# Engineering a nanobody against a SnoaL-like protein

The starting design is a nanobody (VHH) modelled against the β-strands of a SnoaL-like domain-containing protein from Chloroflexota. All structures and binding effects described here are computed, and experiments would be needed to confirm them.

Target sequence: MDDQSPEAIVRAFVDHVNGGNLAGIASLLSDDIVFIDASGNVHRRDKSFMAGYLAQFPEYRIHVHGILLSGNGVAIIGQTTGSHVSPQVEANETIVWAAEVRDGLIAEWRIYAESE

Starting nanobody: DVQLVESGGGLVQPGGSLRLSCAASGRISRINIFGWFRQAPGKEREFVVAILVGPGADDAVSLEGRFTISRDNAKNTVYLQINSLRPEDTAVYYCASPNLKRIKSTDFKDIFDYWGQGTLVTVSS

Residues are numbered sequentially along each chain, not by an antibody scheme. In CDR1, Ile31 rests against target Tyr112, and Ile33 against target Leu68 and Ile77. Framework residue Phe47 and CDR2 residue Ala50 also meet target Leu68, and the Ala50 backbone hydrogen-bonds to target Ser70. Further along CDR2, Leu52 touches target Val96 and Tyr112, while Pro55 lies against that tyrosine and hydrogen-bonds to it through the backbone.

CDR3 stretches across the site. Its Leu100 meets target Thr94 and Val96, and Lys101 reaches target Glu114. Ile103 and Thr106 sit by target His65, and Phe108 covers target Ile67 and Leu68. Each mutant is made from the current lead, initially this design, and compared with it.

1. The first mutant combines Gly56Ile in CDR2 with Leu100Val in CDR3. Gly56 only grazes target Arg110 and Tyr112, whereas Leu100 packs against target Val96 and makes a backbone hydrogen bond to target Thr94. Predicted affinity is lower, and the starting design remains the current lead. The mutant has no reliable binding pose. Isoleucine may restrict the CDR2 backbone, or valine may be too short at position 100, but the effects cannot be separated.

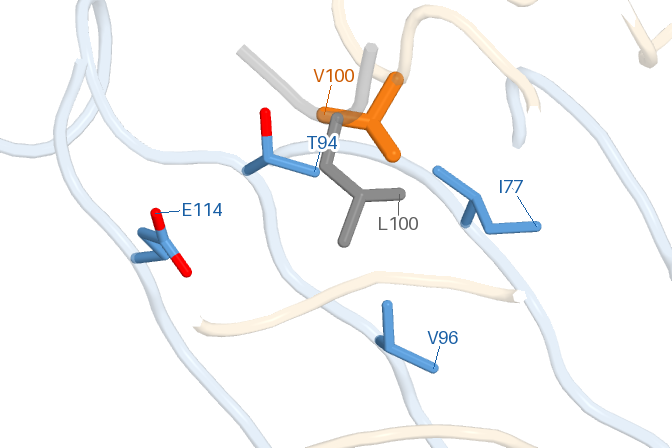
Leu100Val beside target Ile77, Thr94, Val96 and Glu114, with the old side chain in gray, the new one in orange and target residues in blue. In every panel, a dashed line is a polar contact in that particular model; only those that persist from model to model count as bonds in the text.

2. Leu100Ala and Ile103Val shorten two CDR3 side chains. Leu100 contacts target Thr94 and Val96, and Ile103 lies against target His65 and Ile77. The pair is predicted to diminish binding sharply and is dropped. The mutant cannot be placed with confidence. Both mutations remove carbon atoms that cover nonpolar parts of the target, so lost hydrophobic burial is a plausible cause.

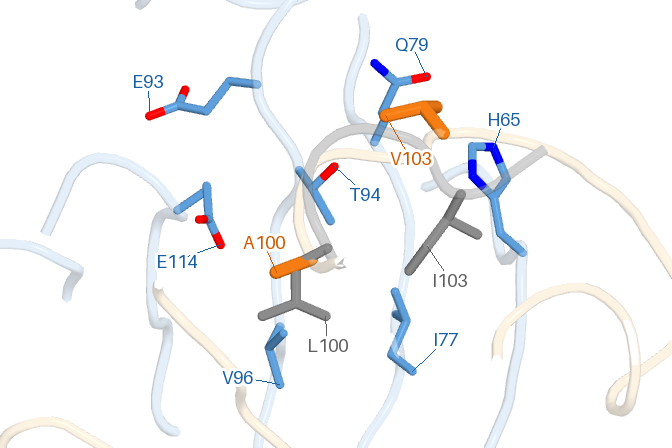
Leu100Ala and Ile103Val near target His65, Ile77, Thr94 and Val96.

3. Gly54Arg puts a long, charged side chain into CDR2, where the glycine lightly brushes target Tyr112. The mutation is computed to be strongly unfavorable, and glycine stays. No dependable pose emerges. There may be too little room for arginine, or the loop may need a backbone conformation that glycine adopts more easily.

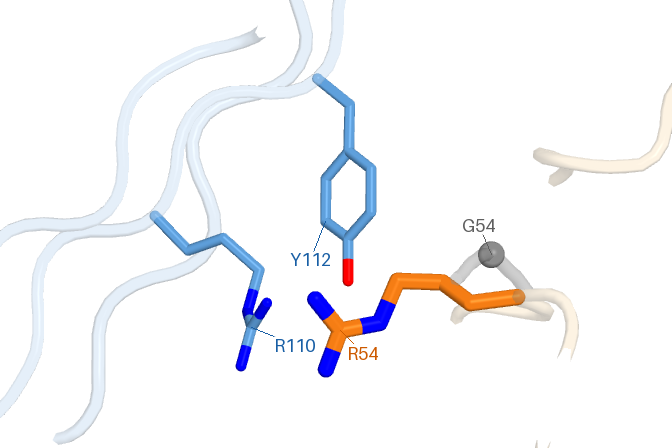
Gly54Arg with target Arg110 and Tyr112.

4. Leu52Phe exchanges a branched CDR2 side chain for an aromatic ring. The leucine nestles against target Val96 and Tyr112. The exchange is predicted to be harmful and is not kept. The placement of the mutant is uncertain, but since both residues are hydrophobic, the larger size and flat shape of phenylalanine are the likelier problem.

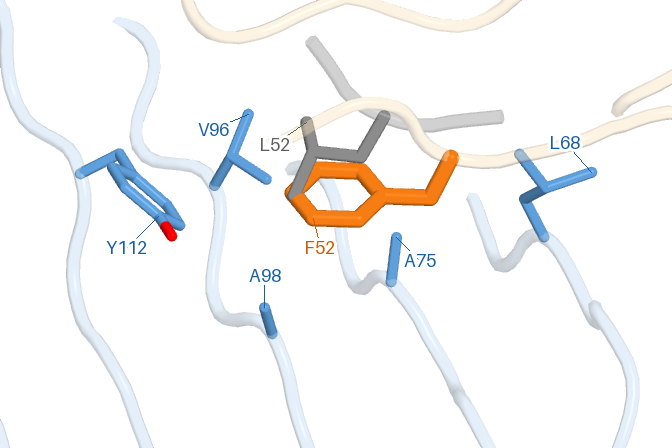
Leu52Phe among target Leu68, Val96, Ala98 and Tyr112.

5. Leu100Ile and Lys104Arg are both conservative mutations in CDR3. Leu100 engages target Thr94 and Val96, while Lys104 has no consistent partner on the target. Predicted affinity is higher, and this mutant becomes the current lead, carrying both mutations forward. Ile100 now packs against target Ile77 in place of the leucine's partners, and Arg104 lies against target His65 and hydrogen-bonds to it. Nanobody Ile31 gains contact with target Val96, while nanobody Ile103 and Thr106 lose contact with His65. The flat guanidinium group of arginine can both pack against a histidine ring and donate a hydrogen bond, which may contribute, although neither mutation can be credited alone.

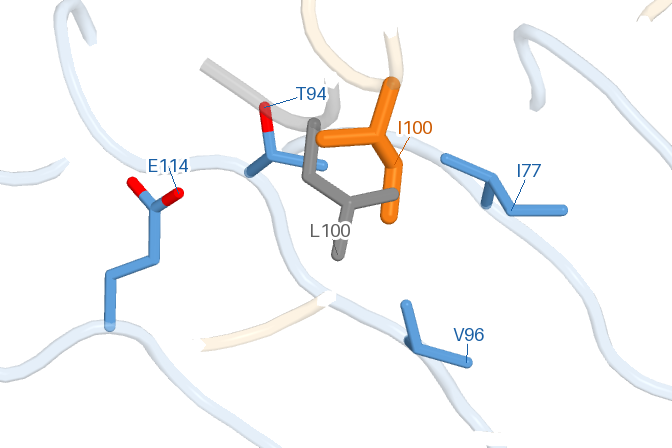
Leu100Ile with target Ile77, Thr94, Val96 and Glu114.

6. Asp58Ser removes a negative charge from CDR2, at a position in marginal contact with target Arg110. The mutation is predicted to diminish binding, so aspartate is retained. Ser58 makes no lasting contact. In CDR3, Ile100 gains a backbone hydrogen bond to target Thr94, and Thr106 gains packing and a main-chain hydrogen bond with target His65, but these gains do not explain the decline. One possibility is that aspartate attracts the positive Arg110 even without a close salt bridge.

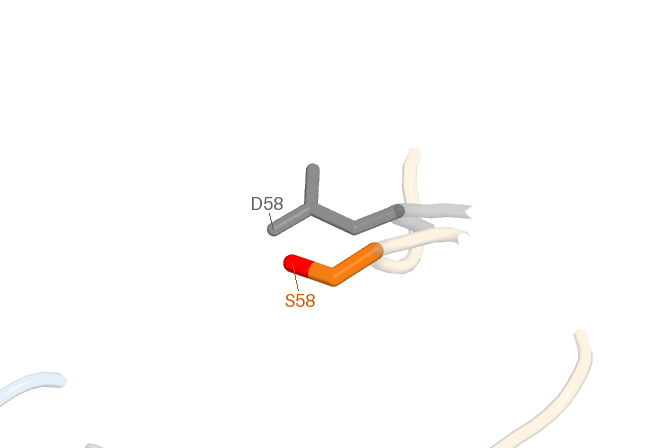
Asp58Ser, with no target residue near enough to be drawn.

7. Asn99Asp introduces a negative charge into CDR3 with little change in shape. Asn99 has no persistent contact with the target. The mutation is predicted to be harmless but brings no clear gain, and the current lead keeps asparagine. Asp99 likewise finds no partner, which fits a position outside the interface.

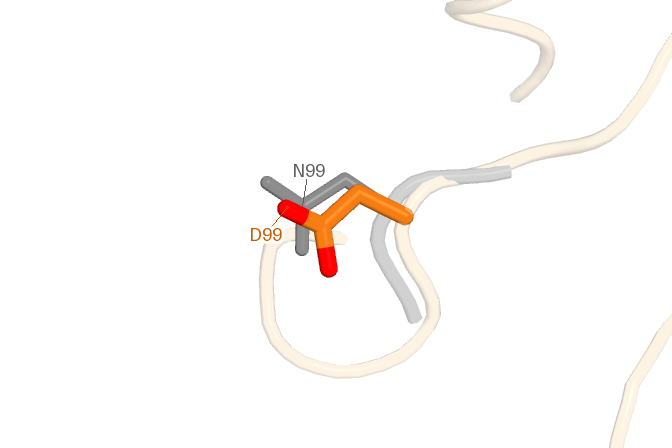
Asn99Asp, with no target residue in drawing range.

8. Ile103Ala and Arg104Gly cut back neighboring CDR3 side chains. Ile103 touches target Ile77, and Arg104 packs and hydrogen-bonds with target His65. Predicted affinity is much lower, and neither mutation is kept. The model gives no trustworthy arrangement of the complex. Losing these side chains probably weakens their interactions, and glycine may also loosen the loop.

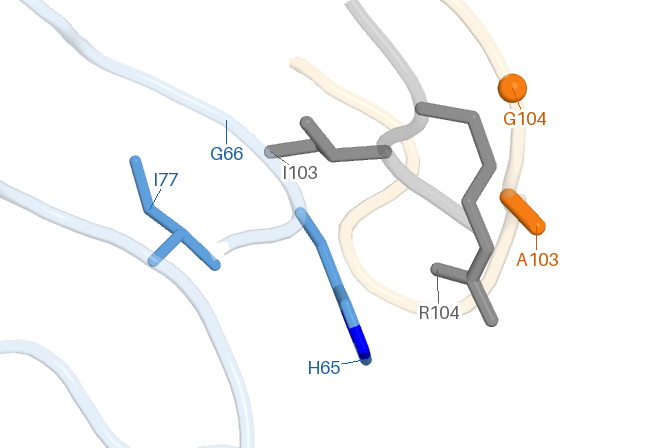
Ile103Ala and Arg104Gly beside target His65, Gly66 and Ile77.

9. Ile100Gln and Arg104Ile make one CDR3 position polar and another nonpolar. In the current lead, Ile100 meets target Ile77 and Arg104 engages target His65. The combination is computed to be highly unfavorable and is set aside. With no convincing pose, the reason must be inferred from chemistry: glutamine would bring an amide to a hydrophobic surface, and an isoleucine side chain cannot hydrogen-bond to histidine. Either or both could be responsible.

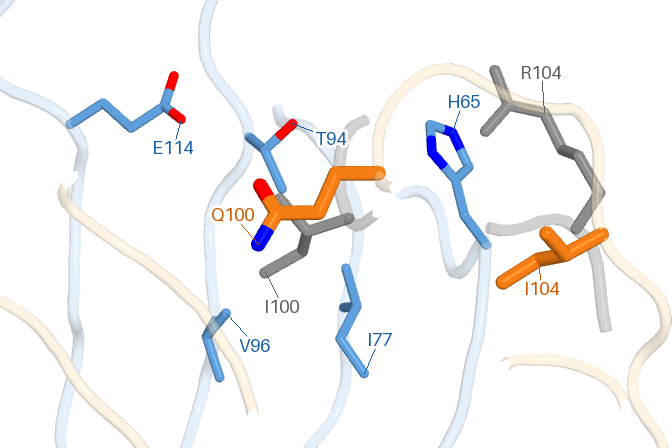
Ile100Gln and Arg104Ile near target His65, Ile77, Thr94 and Val96.

10. Arg104Ser changes only the arginine that packs and hydrogen-bonds with target His65. This mutation is predicted to be very harmful, and arginine stays. The mutant does not settle into a well-defined pose. Serine can form hydrogen bonds, but it is probably too short to reach the histidine and offers little surface for packing.

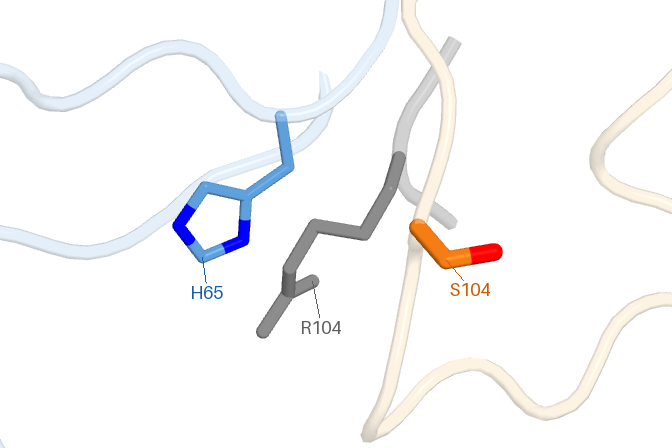
Arg104Ser with target His65.

11. Arg104Tyr replaces the same partner of target His65 with a large ring bearing a hydroxyl group. Predicted affinity is lower, though the drop is smaller than with serine, and the current lead is unchanged. Tyr104 makes only glancing contact with the histidine. Bulk and a polar tip appear insufficient, perhaps because the rigid ring cannot follow the path of the flexible arginine.

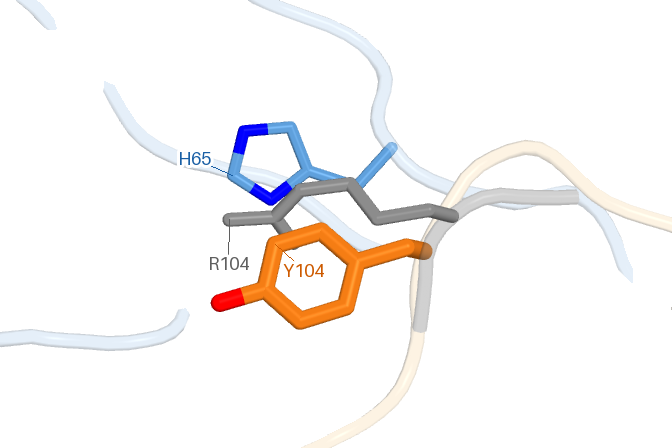
Arg104Tyr next to target His65.

12. Arg104Gln offers target His65 a flexible, neutral amide in place of the guanidinium group. The mutation is computed to be unfavorable and is not adopted. Gln104 keeps no stable contact with the target. Together, the single mutants at this position suggest that the reach and hydrogen-bonding geometry of arginine matter, and possibly its charge too.

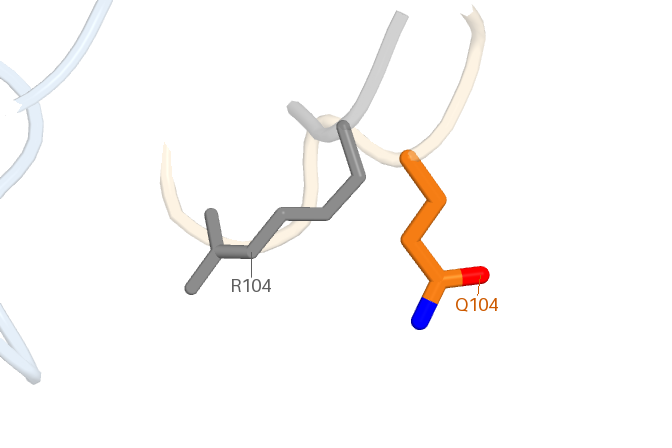
Arg104Gln, with no target residue close enough to appear.

13. Ile103Phe and Asp107Ser are made together in CDR3. Ile103 rests on target Ile77, whereas Asp107 has no regular target contact. The pair is predicted to diminish binding and is discarded. Phe103 packs against target His65 instead of Ile77, and Ser107 remains unengaged. Giving up the aliphatic contact may be costly, although an effect of Asp107Ser on loop shape or charge cannot be excluded.

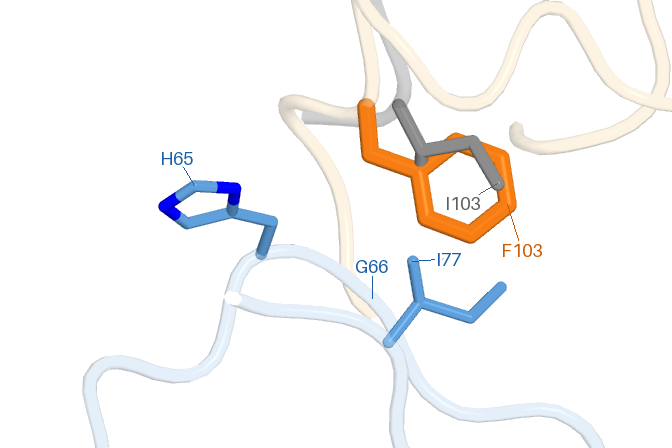
Ile103Phe with target His65, Gly66 and Ile77.

14. Lys101Arg preserves the positive charge of a CDR3 residue that forms a salt bridge with target Glu114 in the current lead. The mutation is predicted to be harmful, so lysine remains. Arg101 keeps the salt bridge and adds packing against the glutamate, but the backbone hydrogen bond from nanobody Ala50 to target Ser70 disappears. Accommodating the larger group may shift the nanobody enough to disturb another part of the interface.

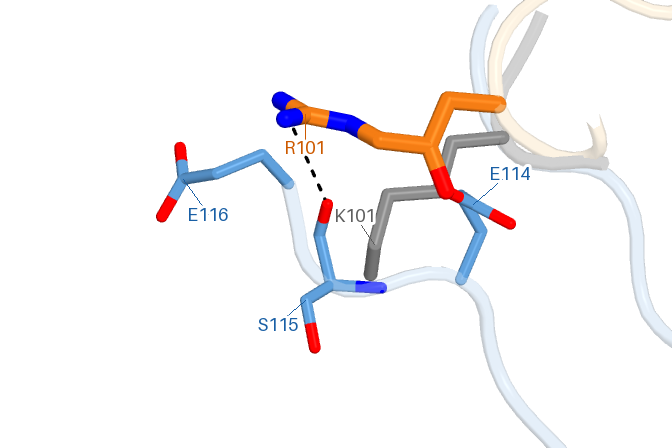
Lys101Arg beside target Glu114, Ser115 and Glu116.

15. Phe108Pro replaces a CDR3 aromatic residue, which lies against target Leu68, with a smaller ring that constrains the backbone. The mutation is predicted to boost binding greatly, and the mutant becomes the current lead. Pro108 still touches Leu68, and nanobody Ser105 gains a main-chain hydrogen bond with the backbone of target Ile67. Nanobody Phe47 regains contact with Leu68 and nanobody Leu52 reaches target Ala98, while Ile33 in CDR1 leaves target Ile77. Proline may hold CDR3 in a shape that pairs with the target strand, and its smaller size may let the nanobody sit closer.

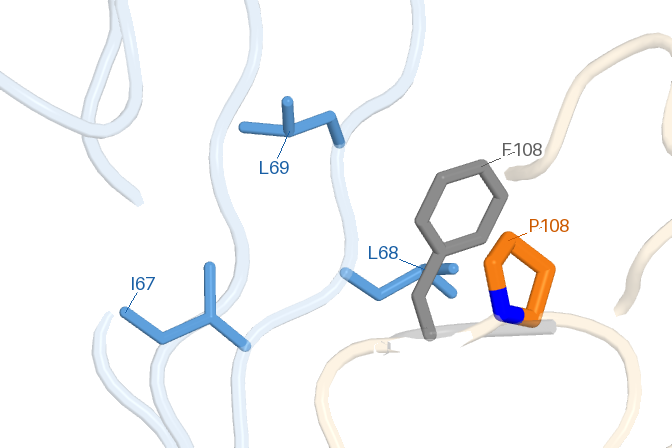
Phe108Pro with target Ile67, Leu68 and Leu69.

16. Ile111Leu moves the branch point of a CDR3 side chain that packs against target Leu68. Predicted affinity is far lower, and isoleucine is retained. Leu111 still meets Leu68, and nanobody Ile33 recovers its contact with target Ile77. However, the nanobody loses the packing of Leu52 on target Ala98, that of Ile100 on target Val96, and the hydrogen bond from Arg104 to target His65. The β-branched shape of isoleucine seems to help position residues well beyond its own contact.

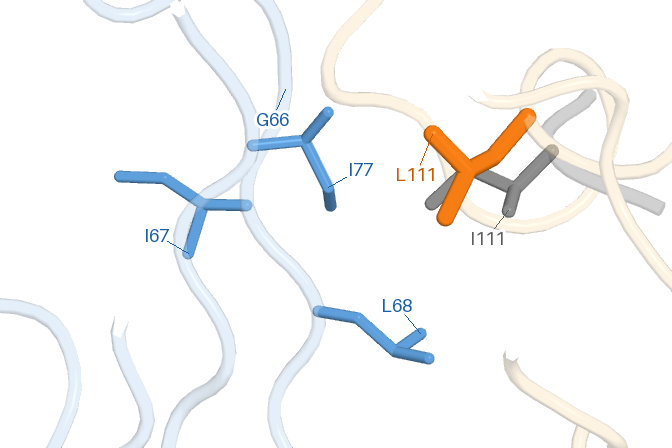
Ile111Leu near target Gly66, Ile67, Leu68 and Ile77.

17. Phe112Asp substitutes a small acidic residue for a CDR3 aromatic ring that also leans on target Leu68. The mutation is computed to be strongly unfavorable and is not kept. Asp112 has no sustained target contact, nanobody Phe47 loses Leu68, and nanobody Ile100 no longer packs against target Thr94. A carboxylate is a poor partner for leucine, and removing the ring probably unsettles the surrounding hydrophobic cluster.

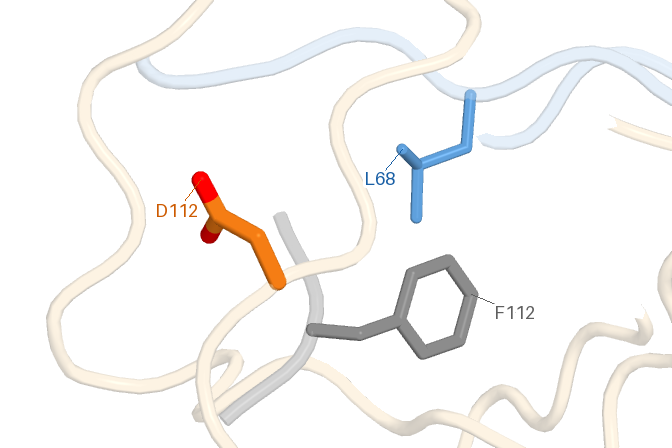
Nanobody Phe112Asp with target Leu68.

The best design overall is mutant 15, which carries Leu100Ile, Lys104Arg and Phe108Pro. Its predicted affinity is far higher than that of the starting design, and its interface is modelled with confidence.

Final nanobody: DVQLVESGGGLVQPGGSLRLSCAASGRISRINIFGWFRQAPGKEREFVVAILVGPGADDAVSLEGRFTISRDNAKNTVYLQINSLRPEDTAVYYCASPNIKRIRSTDPKDIFDYWGQGTLVTVSS

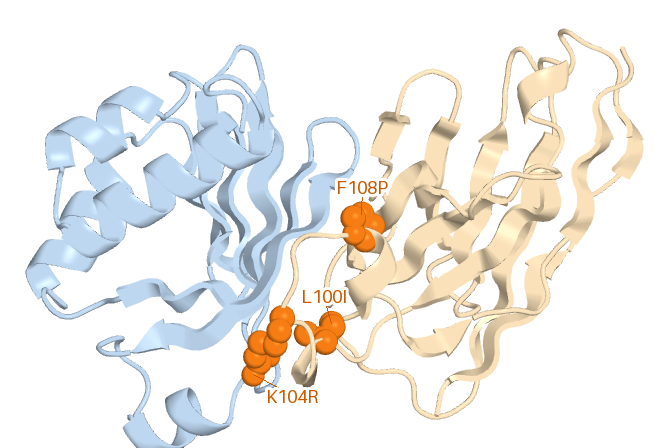
The final complex, with the target in pale blue, the nanobody in pale orange and the side chains introduced by Leu100Ile, Lys104Arg and Phe108Pro as orange spheres.

For this target, the predictions favor a binder that closely covers the hydrophobic residues of the strands. Target Leu68 is surrounded by nanobody Phe47, Pro108, Ile111 and Phe112, where the preferred choices are proline at 108, isoleucine at 111 and a large nonpolar ring at 112. Aliphatic side chains cover the adjoining surface: nanobody Ile31 and Leu52 meet target Val96 and Tyr112, Ile100 meets target Thr94 and Val96, and Ile103 meets target Ile77.

The favored polar contacts lie along the target segment from His65 to Gly71. Arginine is the best residue tried at nanobody position 104, where it packs and hydrogen-bonds with target His65. The backbone of nanobody Ser105 pairs with those of target His65 and Ile67, the nanobody Ala50 backbone bonds to target Ser70, and framework Glu64 bonds to the backbone of target Gly71. Elsewhere in the nanobody, the predictions favor keeping Gly54, Asp58 and Lys101. They argue against an aromatic ring at 52, an acidic residue at 112, and shortening positions 100 and 103 together. They also discourage treating similar side chains as interchangeable, since even leucine for isoleucine at 111 carries a large predicted cost.